# Single mutations in a nanobody designed against a VRR-NUC domain-containing protein

The starting design was a 112-residue nanobody (VHH) modelled against a VRR-NUC domain-containing protein. Residues are numbered sequentially along each chain rather than by an antibody scheme.

Target: MKETTLEKYLVKEITKLNGLCLKWVAPGTRGVPDRIIIMPEGKTYFVEMKQEKGKLHPLQKYVHRQFENRDHRVYVLWNKEQVNTFIRMVGGTFGD

Starting design: EVQLVESGGGLVQAGGSLRLSCVASGIDFRGFQMAWYRQPPGNERDWVATIIGRFEMLADSVKGRFTVSRDNAKNTLYLQMNSLEPEDTATYYCWDWYDDIWGQGTLVTVSS

Predicted complex (target, then binder):
Amino acid sequence: MKETTLEKYLVKEITKLNGLCLKWVAPGTRGVPDRIIIMPEGKTYFVEMKQEKGKLHPLQKYVHRQFENRDHRVYVLWNKEQVNTFIRMVGGTFGD
Amino acid sequence: EVQLVESGGGLVQAGGSLRLSCVASGIDFRGFQMAWYRQPPGNERDWVATIIGRFEMLADSVKGRFTVSRDNAKNTLYLQMNSLEPEDTATYYCWDWYDDIWGQGTLVTVSS
């Protein structure tokens, strides 16, 4: 599945869960994750979409490590099975 | 220097179980995304499992039979393989996504 098709699927499914799946930039910092996901009840997630066997650019790898060093996960997804598992995790974190 | 060492492979009869280990050195991989891949004889490497934080993601072909986990104190990634089938025969690799480092692999052979 193409990266852009998989990303559109992610956006659609997050929207169904009353979330925002936004592209974002950080001026002066290249390599931030593709998407910031804002969910109800104050939950925030970061996602990087990749092709299977895709490699991170060195700048992305550096930024991902900076996030991880601060206990912020960057979820790297490259197939639909992974995206569906991520959606179930995120959907399981908001309550009534 | 980052190194990954897989172990726990071997010959097992169909229906059996194995637990693979991947020991990382040179990093504290707590919180990092790690993956298991496998390469059946004469085929390309296929994704098997990923663990992100505490959440496991599994390929459809192994759901319900395999689980992935990690022990951060030991810098060790595990793959518990149950109900093994001959089609699970492959060399199993762990992958440090952040450093793009692969282990040397551990061979699993499932006989009927």
């Amino acid at each position: 599945m193409k990266e852009t098709t998989l990303e559109k699927y992610l956006v659609k499914e997050i929207t169904k869960l009353n979330g925002l799946c936004l592209k974002w930039v950080a001026p002066g910092t290249r390599g931030v994750p593709d998407r910031i996901i804002i969910m109800p009840e104050g939950k925030t997630y970061f996602v990087e979409m990749k092709q299977e066997k895709g490699k991170l650019h060195p700048l992305q790898k550096y930024v991902h490590r900076q996030f991880e060093n601060r206990d912020h996960r960057v979820y790297v997804l490259w197939n639909k099975e992974q995206v569906n598992t991520f959606i179930r995790m995120v959907g399981g974190t908001f309550g009534d | 220097e980052v190194q990954l060492v897989e172990s726990g492979g071997g010959l097992v009869q169909a229906g059996g179980s194995l637990r693979l280990s991947c020991v990382a050195s040179g990093i504290d991989f707590r919180g990092f995304q790690m993956a298991w891949y496998r390469q059946p004889p004469g085929n390309e490497r296929d994704w098997v499992a990923t663990i992100i934080g505490r959440f496991e993601m599994l390929a459809d072909s192994v759901k319900g039979r395999f689980t992935v986990s990690r022990d951060n104190a030991k810098n060790t990634l595990y793959l518990q393989m149950n109900s093994l089938e001959p089609e699970d025969t492959a060399t199993y690799y762990c992958w440090d996504w952040y450093d793009d480092i692969w282990g040397q692999g551990t061979l699993v052979t499932v006989s009927s």

The binder's CDR1 and CDR2 lay across the target strand containing Y75, V76 and L77, with CDR2 extending to the helix bearing T85 and M89. Framework residues Y37 and W47 and CDR3 residue W95 gathered around target W78, while the rest of CDR3 reached target K55 and the helix running through K61, H64 and R65.

All complexes were computer models, and all binding outcomes were predictions drawn from them, not measurements. Each mutant was made from, and compared with, the best design so far, termed the baseline.

## 1. W97V

In CDR3, W97 rested against target L56, H64 and V76. Predicted binding by the W97V mutant resembled that of the baseline, which was retained. The valine touched target W78 instead, while binder Y37 lost contact with that residue and binder W47 with target N79. The gains and losses may have cancelled.

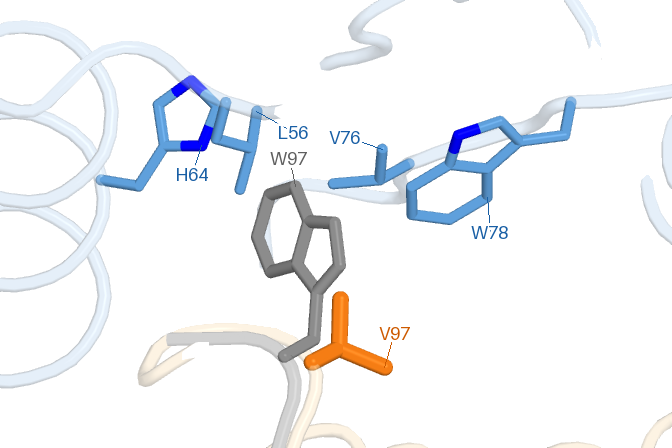
W97V beside target L56, H64, V76 and W78, with the old side chain in gray, the new one in orange and target residues in blue. Here and below, any dashes link polar atoms that lie close in one sampled model; some don't hold up in repeat predictions, and the text doesn't count them.

## 2. Y98L

Y98 in CDR3 lay against target H64 and R65 and hydrogen-bonded to E68 and, through backbone, to K61. Y98L was predicted to destabilize the complex and was discarded. The mutant could not be placed reliably, although leucine's lack of a ring and hydroxyl offered a plausible explanation.

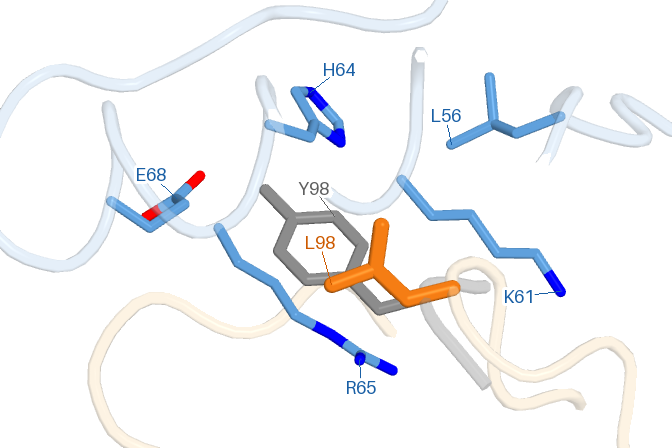
Y98L with target L56, K61, H64, R65 and E68.

## 3. I52L

The CDR2 residue I52 sat against target R73 and Y75. Under I52L, computed affinity fell, and isoleucine was kept. No dependable pose emerged. Because the two residues are isomers, side-chain shape probably mattered here in addition to hydrophobicity.

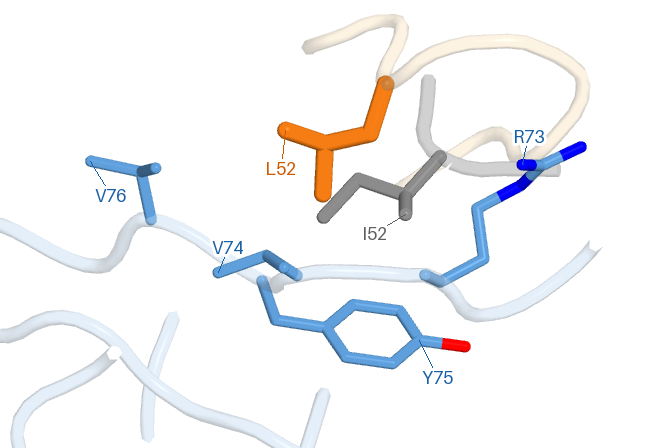
I52L alongside target R73, V74, Y75 and V76.

## 4. F55L

F55, also in CDR2, contacted only M89 of the target. With F55L, the modelled interface became much stronger, and this mutant became the baseline. Leucine reached target Y75 and T85 as well as M89. Elsewhere, binder A35 met target W78, and binder Q33 lost its hydrogen bond to the target V76 backbone. The smaller, flexible side chain apparently fitted better between strand and helix than a rigid ring.

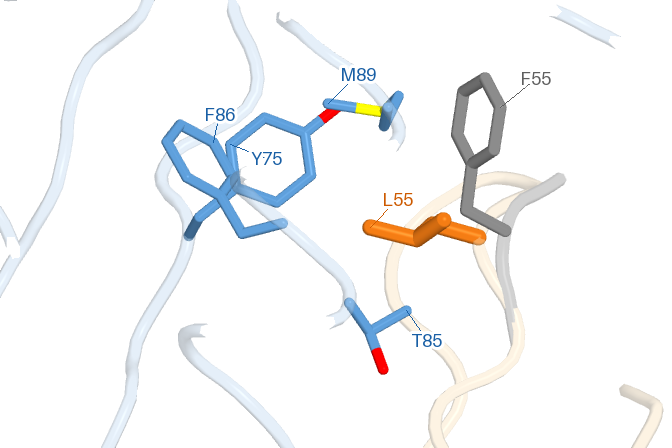
F55L among target Y75, T85, F86 and M89.

## 5. D28Q

D28 in CDR1 only grazed target R65. Predicted binding by the D28Q mutant trailed that of the baseline, so it was set aside. Glutamine found no stable partner, and binder A35 and Y37 lost interactions with target W78, despite new hydrogen bonds from binder Q33 and Y98. Removing a negative charge near the target arginine may have been costly.

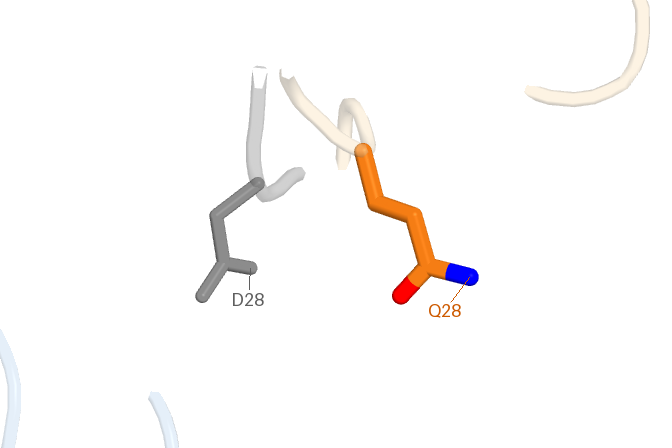
D28Q, with the old binder laid onto the new pose and no target residue close enough to draw.

## 6. E56K

The CDR2 residue E56 made marginal contact with target T85. E56K was predicted to destabilize the complex severely and was rejected. Lysine remained just as peripheral, and the small shifts elsewhere did not explain so large an effect. Charge reversal near a lysine- and arginine-rich target was one possible cause.

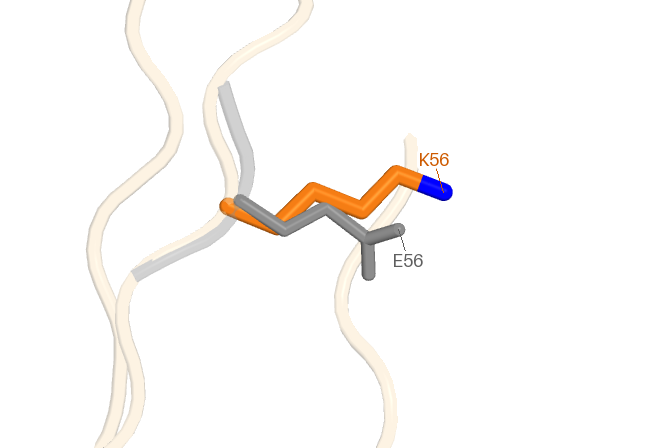
E56K, with no target residue near enough to be shown.

## 7. G53N

G53 in CDR2 lightly brushed target R73. Under G53N, predicted affinity declined, and glycine stayed. Asparagine settled against that arginine, but binder I52 lost it and binder L55 lost target Y75. Adding a side chain seemed to disturb the neighbouring contacts, perhaps by altering the loop's shape.

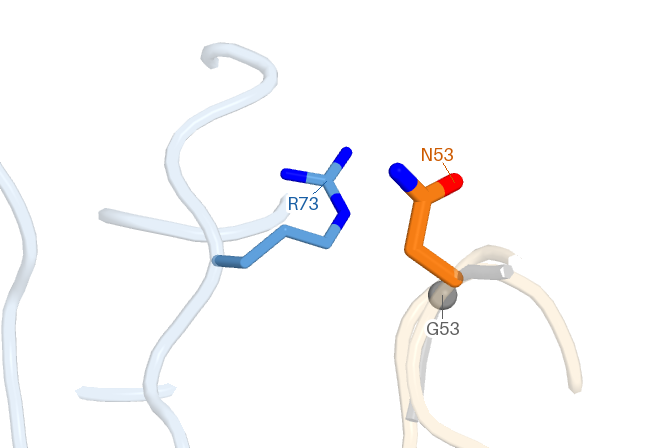
G53N next to target R73.

## 8. L55W

Binder L55 nestled among target Y75, T85 and M89. With L55W, the interface was expected to become much weaker, and the baseline stood. The pose was too uncertain to interpret. Still, the order of leucine, then phenylalanine, then tryptophan suggested a hydrophobic site with limited room.

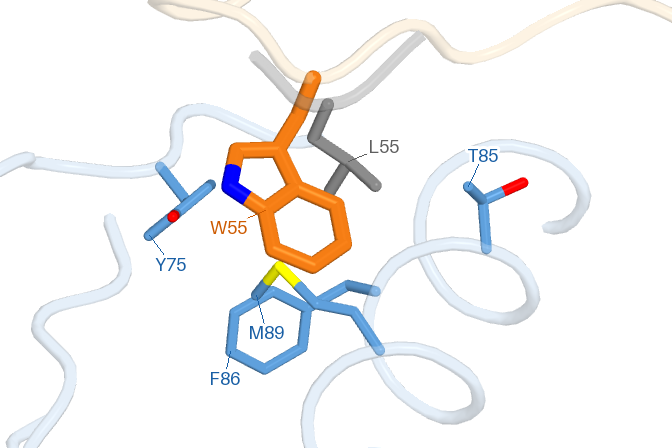
L55W laid onto the earlier design's pose, with target Y75, T85, F86 and M89.

## 9. Y98L

In the F55L baseline, binder Y98 contacted target L56 and K61 and kept its backbone hydrogen bond to the latter. Computed binding by the Y98L mutant fell short of the baseline, and it was dropped. Leucine lay against target H64 and R65 instead; binder E44 gained a salt bridge to target K53, but binder Y37 lost a hydrogen bond to target E52. Losses in both backgrounds suggested that tyrosine's larger, partly polar ring suited this surface.

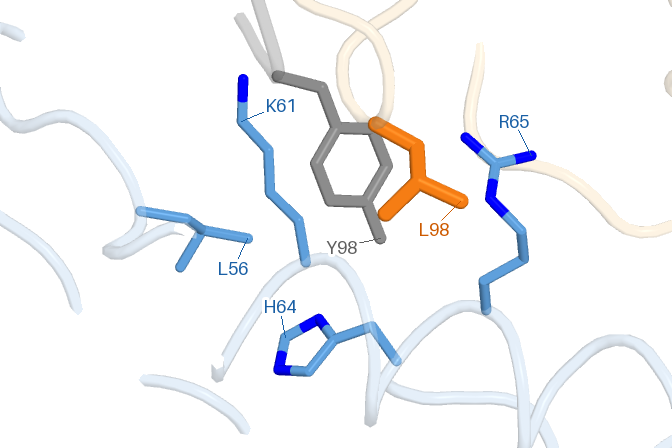
Y98L near target L56, K61, H64 and R65.

## 10. W95Y

W95 in CDR3 pressed against target K53 and W78. W95Y was predicted to destabilize the complex and was not adopted. Tyrosine merely skimmed target K55, and binder A35 and Y37 also lost interactions with target W78. The broader indole ring was probably needed to complete the cluster around that residue.

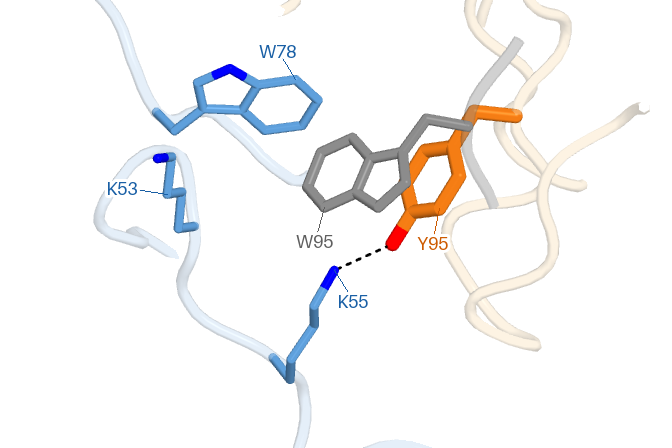
W95Y with target K53, K55 and W78.

## 11. Q33K

In CDR1, Q33 hydrogen-bonded to the backbone of target V74. Under Q33K, modelled affinity dropped sharply, so glutamine remained. Lysine formed a salt bridge with target E68 and touched V76, but the backbone bond disappeared and binder I52 lost target R73. The new ion pair apparently could not replace a neutral amide matched to the target backbone.

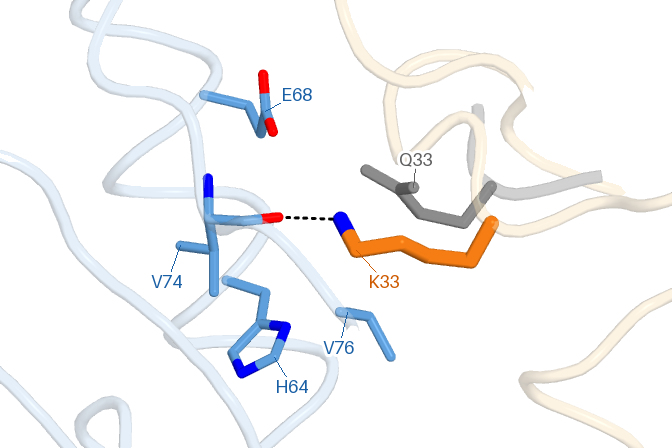
Q33K amid target H64, E68, V74 and V76.

## 12. I52K

Binder I52 still leaned on target R73 and Y75. With I52K, the predicted interface became far weaker, and the mutation was abandoned. No trustworthy pose was obtained. Like leucine, lysine lacks isoleucine's β-branch, and its positive charge near the target arginine probably added to the penalty.

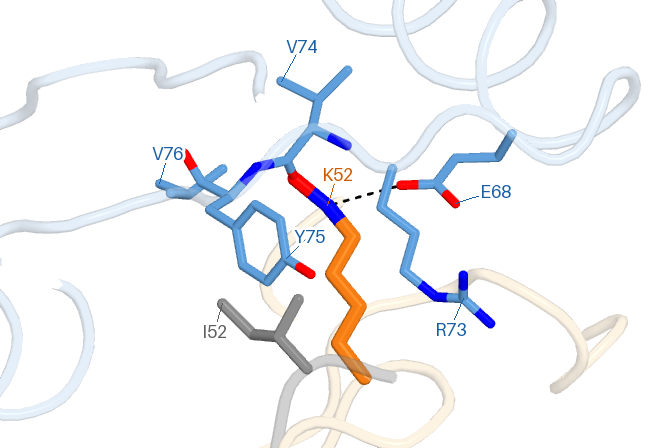
I52K beside target E68, R73, V74, Y75 and V76.

## 13. G53K

Binder G53 lay at the fringe of target R73. Predicted binding by the G53K mutant lagged far behind the baseline, which was unchanged. Lysine scarcely reached the arginine; binder F32 and L55 gained contacts with target R73 and F94, respectively, while binder W47 lost target W78. Together with G53N, this suggested that the loop preferred glycine and tolerated a positive side chain especially poorly.

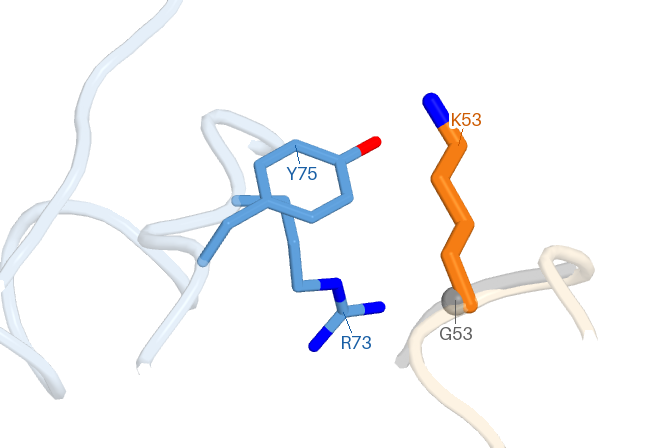
G53K with target R73 and Y75.

## 14. D100W

D100 in CDR3 lay against target K55 and formed a salt bridge with it. D100W was computed to destabilize the complex and was discarded. Tryptophan spread across target K53, G54 and K55, but the wider contact apparently did not compensate for losing an acid beside this basic loop.

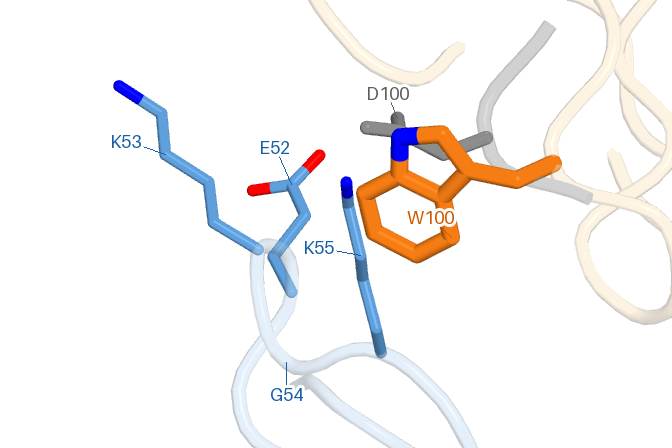
W replacing D at binder position 100, beside target E52, K53, G54 and K55.

## 15. W97V

In the F55L baseline, binder W97 contacted target L56, V76 and W78. Under W97V, predicted affinity rose, making F55L+W97V the baseline. Valine retained target V76 and W78. Binder F32 gained target R65 and E68, and binder Q33 regained its bond to the target V76 backbone, although binder Y98 lost target K61 and binder A35 lost target W78. A compact hydrophobic residue seemed sufficient here. Since the same mutation had been neutral in the starting design, its benefit apparently depended on F55L.

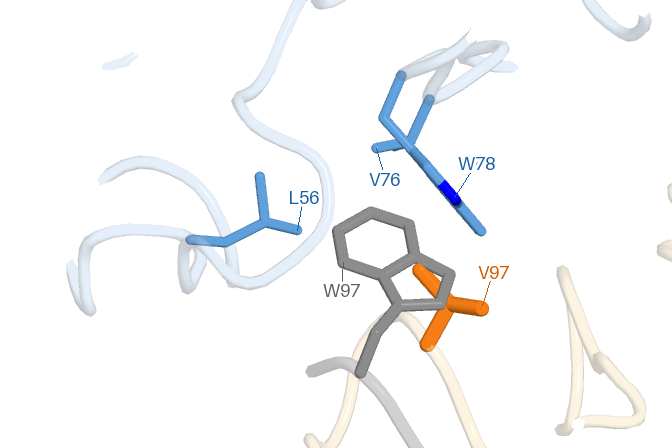
W97V alongside target L56, V76 and W78.

## 16. G31A

G31 in CDR1 had no persistent contact with the target. With G31A, the modelled interface became stronger, and the mutation joined the baseline. Alanine touched target R65, while binder F32 released target R65 and E68. Binder R30 left the vicinity of the similarly charged target R65 and formed a salt bridge with target D71; binder A35 and Y98 regained target W78 and L56, respectively. The methyl group may have settled the loop into a better electrostatic arrangement.

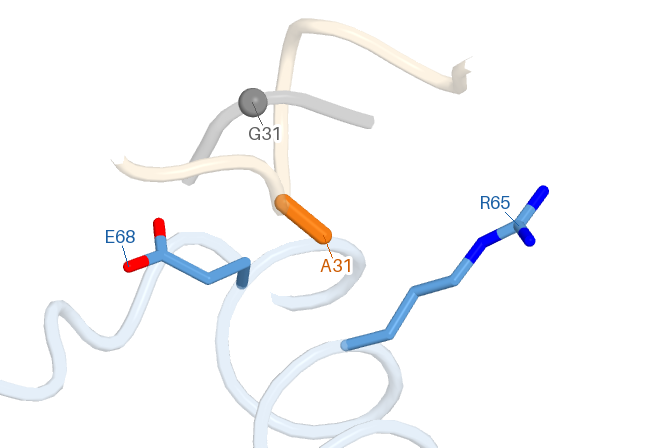
G31A with target R65 and E68, the old binder laid onto the new pose.

## 17. D99N

D99 in CDR3 formed a salt bridge with target K61. Computed binding by the D99N mutant fell far below that of the baseline, and it was rejected. Asparagine hydrogen-bonded to target R65 instead. Binder R30 lost its salt bridge, and binder A31 and A35 lost their contacts. Because the two side chains are nearly the same size, the missing charge was the likely cause.

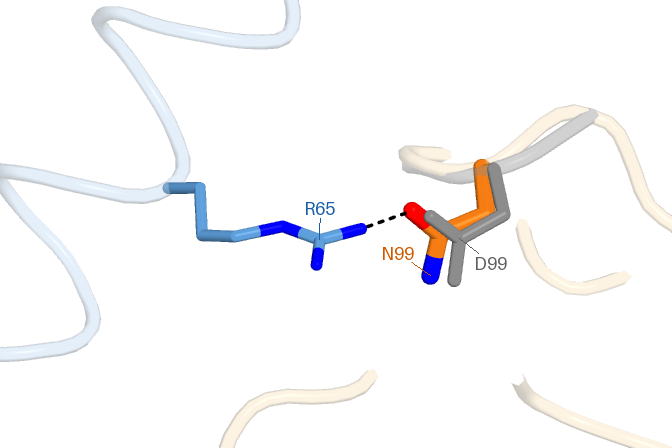
D99N and target R65, with the old binder laid onto the new pose.

## Final design and target preferences

The best design was G31A+F55L+W97V, which had a confidently modelled interface and was predicted to bind far better than the starting design.

Final design: EVQLVESGGGLVQAGGSLRLSCVASGIDFRAFQMAWYRQPPGNERDWVATIIGRLEMLADSVKGRFTVSRDNAKNTLYLQMNSLEPEDTATYYCWDVYDDIWGQGTLVTVSS

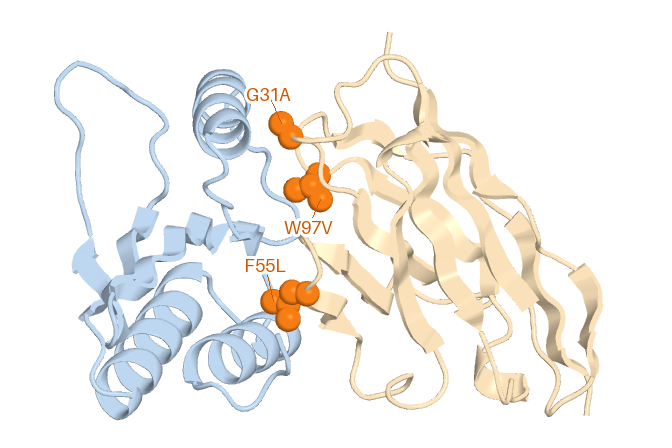
The whole final complex, with the target in pale blue, the binder in pale orange and side chains that differ from the start as orange spheres.

The predictions favored closely fitted hydrophobic contacts. Target W78 was surrounded by binder A35, Y37, W47, W95 and V97, with tryptophan preferred to tyrosine at 95 and valine preferred at 97 once L55 was present. In CDR2, they favored isoleucine at 52 against target R73 and Y75, glycine at 53, and leucine at 55 against target Y75, T85, M89 and F94.

Around these contacts, they favored binder Q33 bonding to the target backbone, Y98 lying along target H64, and a small A31 beside target R65, accompanied by a salt bridge from binder R30 to target D71. Acids at binder positions 28, 99 and 100 paired with target R65, K61 and K55, respectively. The changes to avoid, according to the models, were removing those acids, placing lysine at binder positions 33, 52, 53 or 56, and putting an aromatic ring at 55.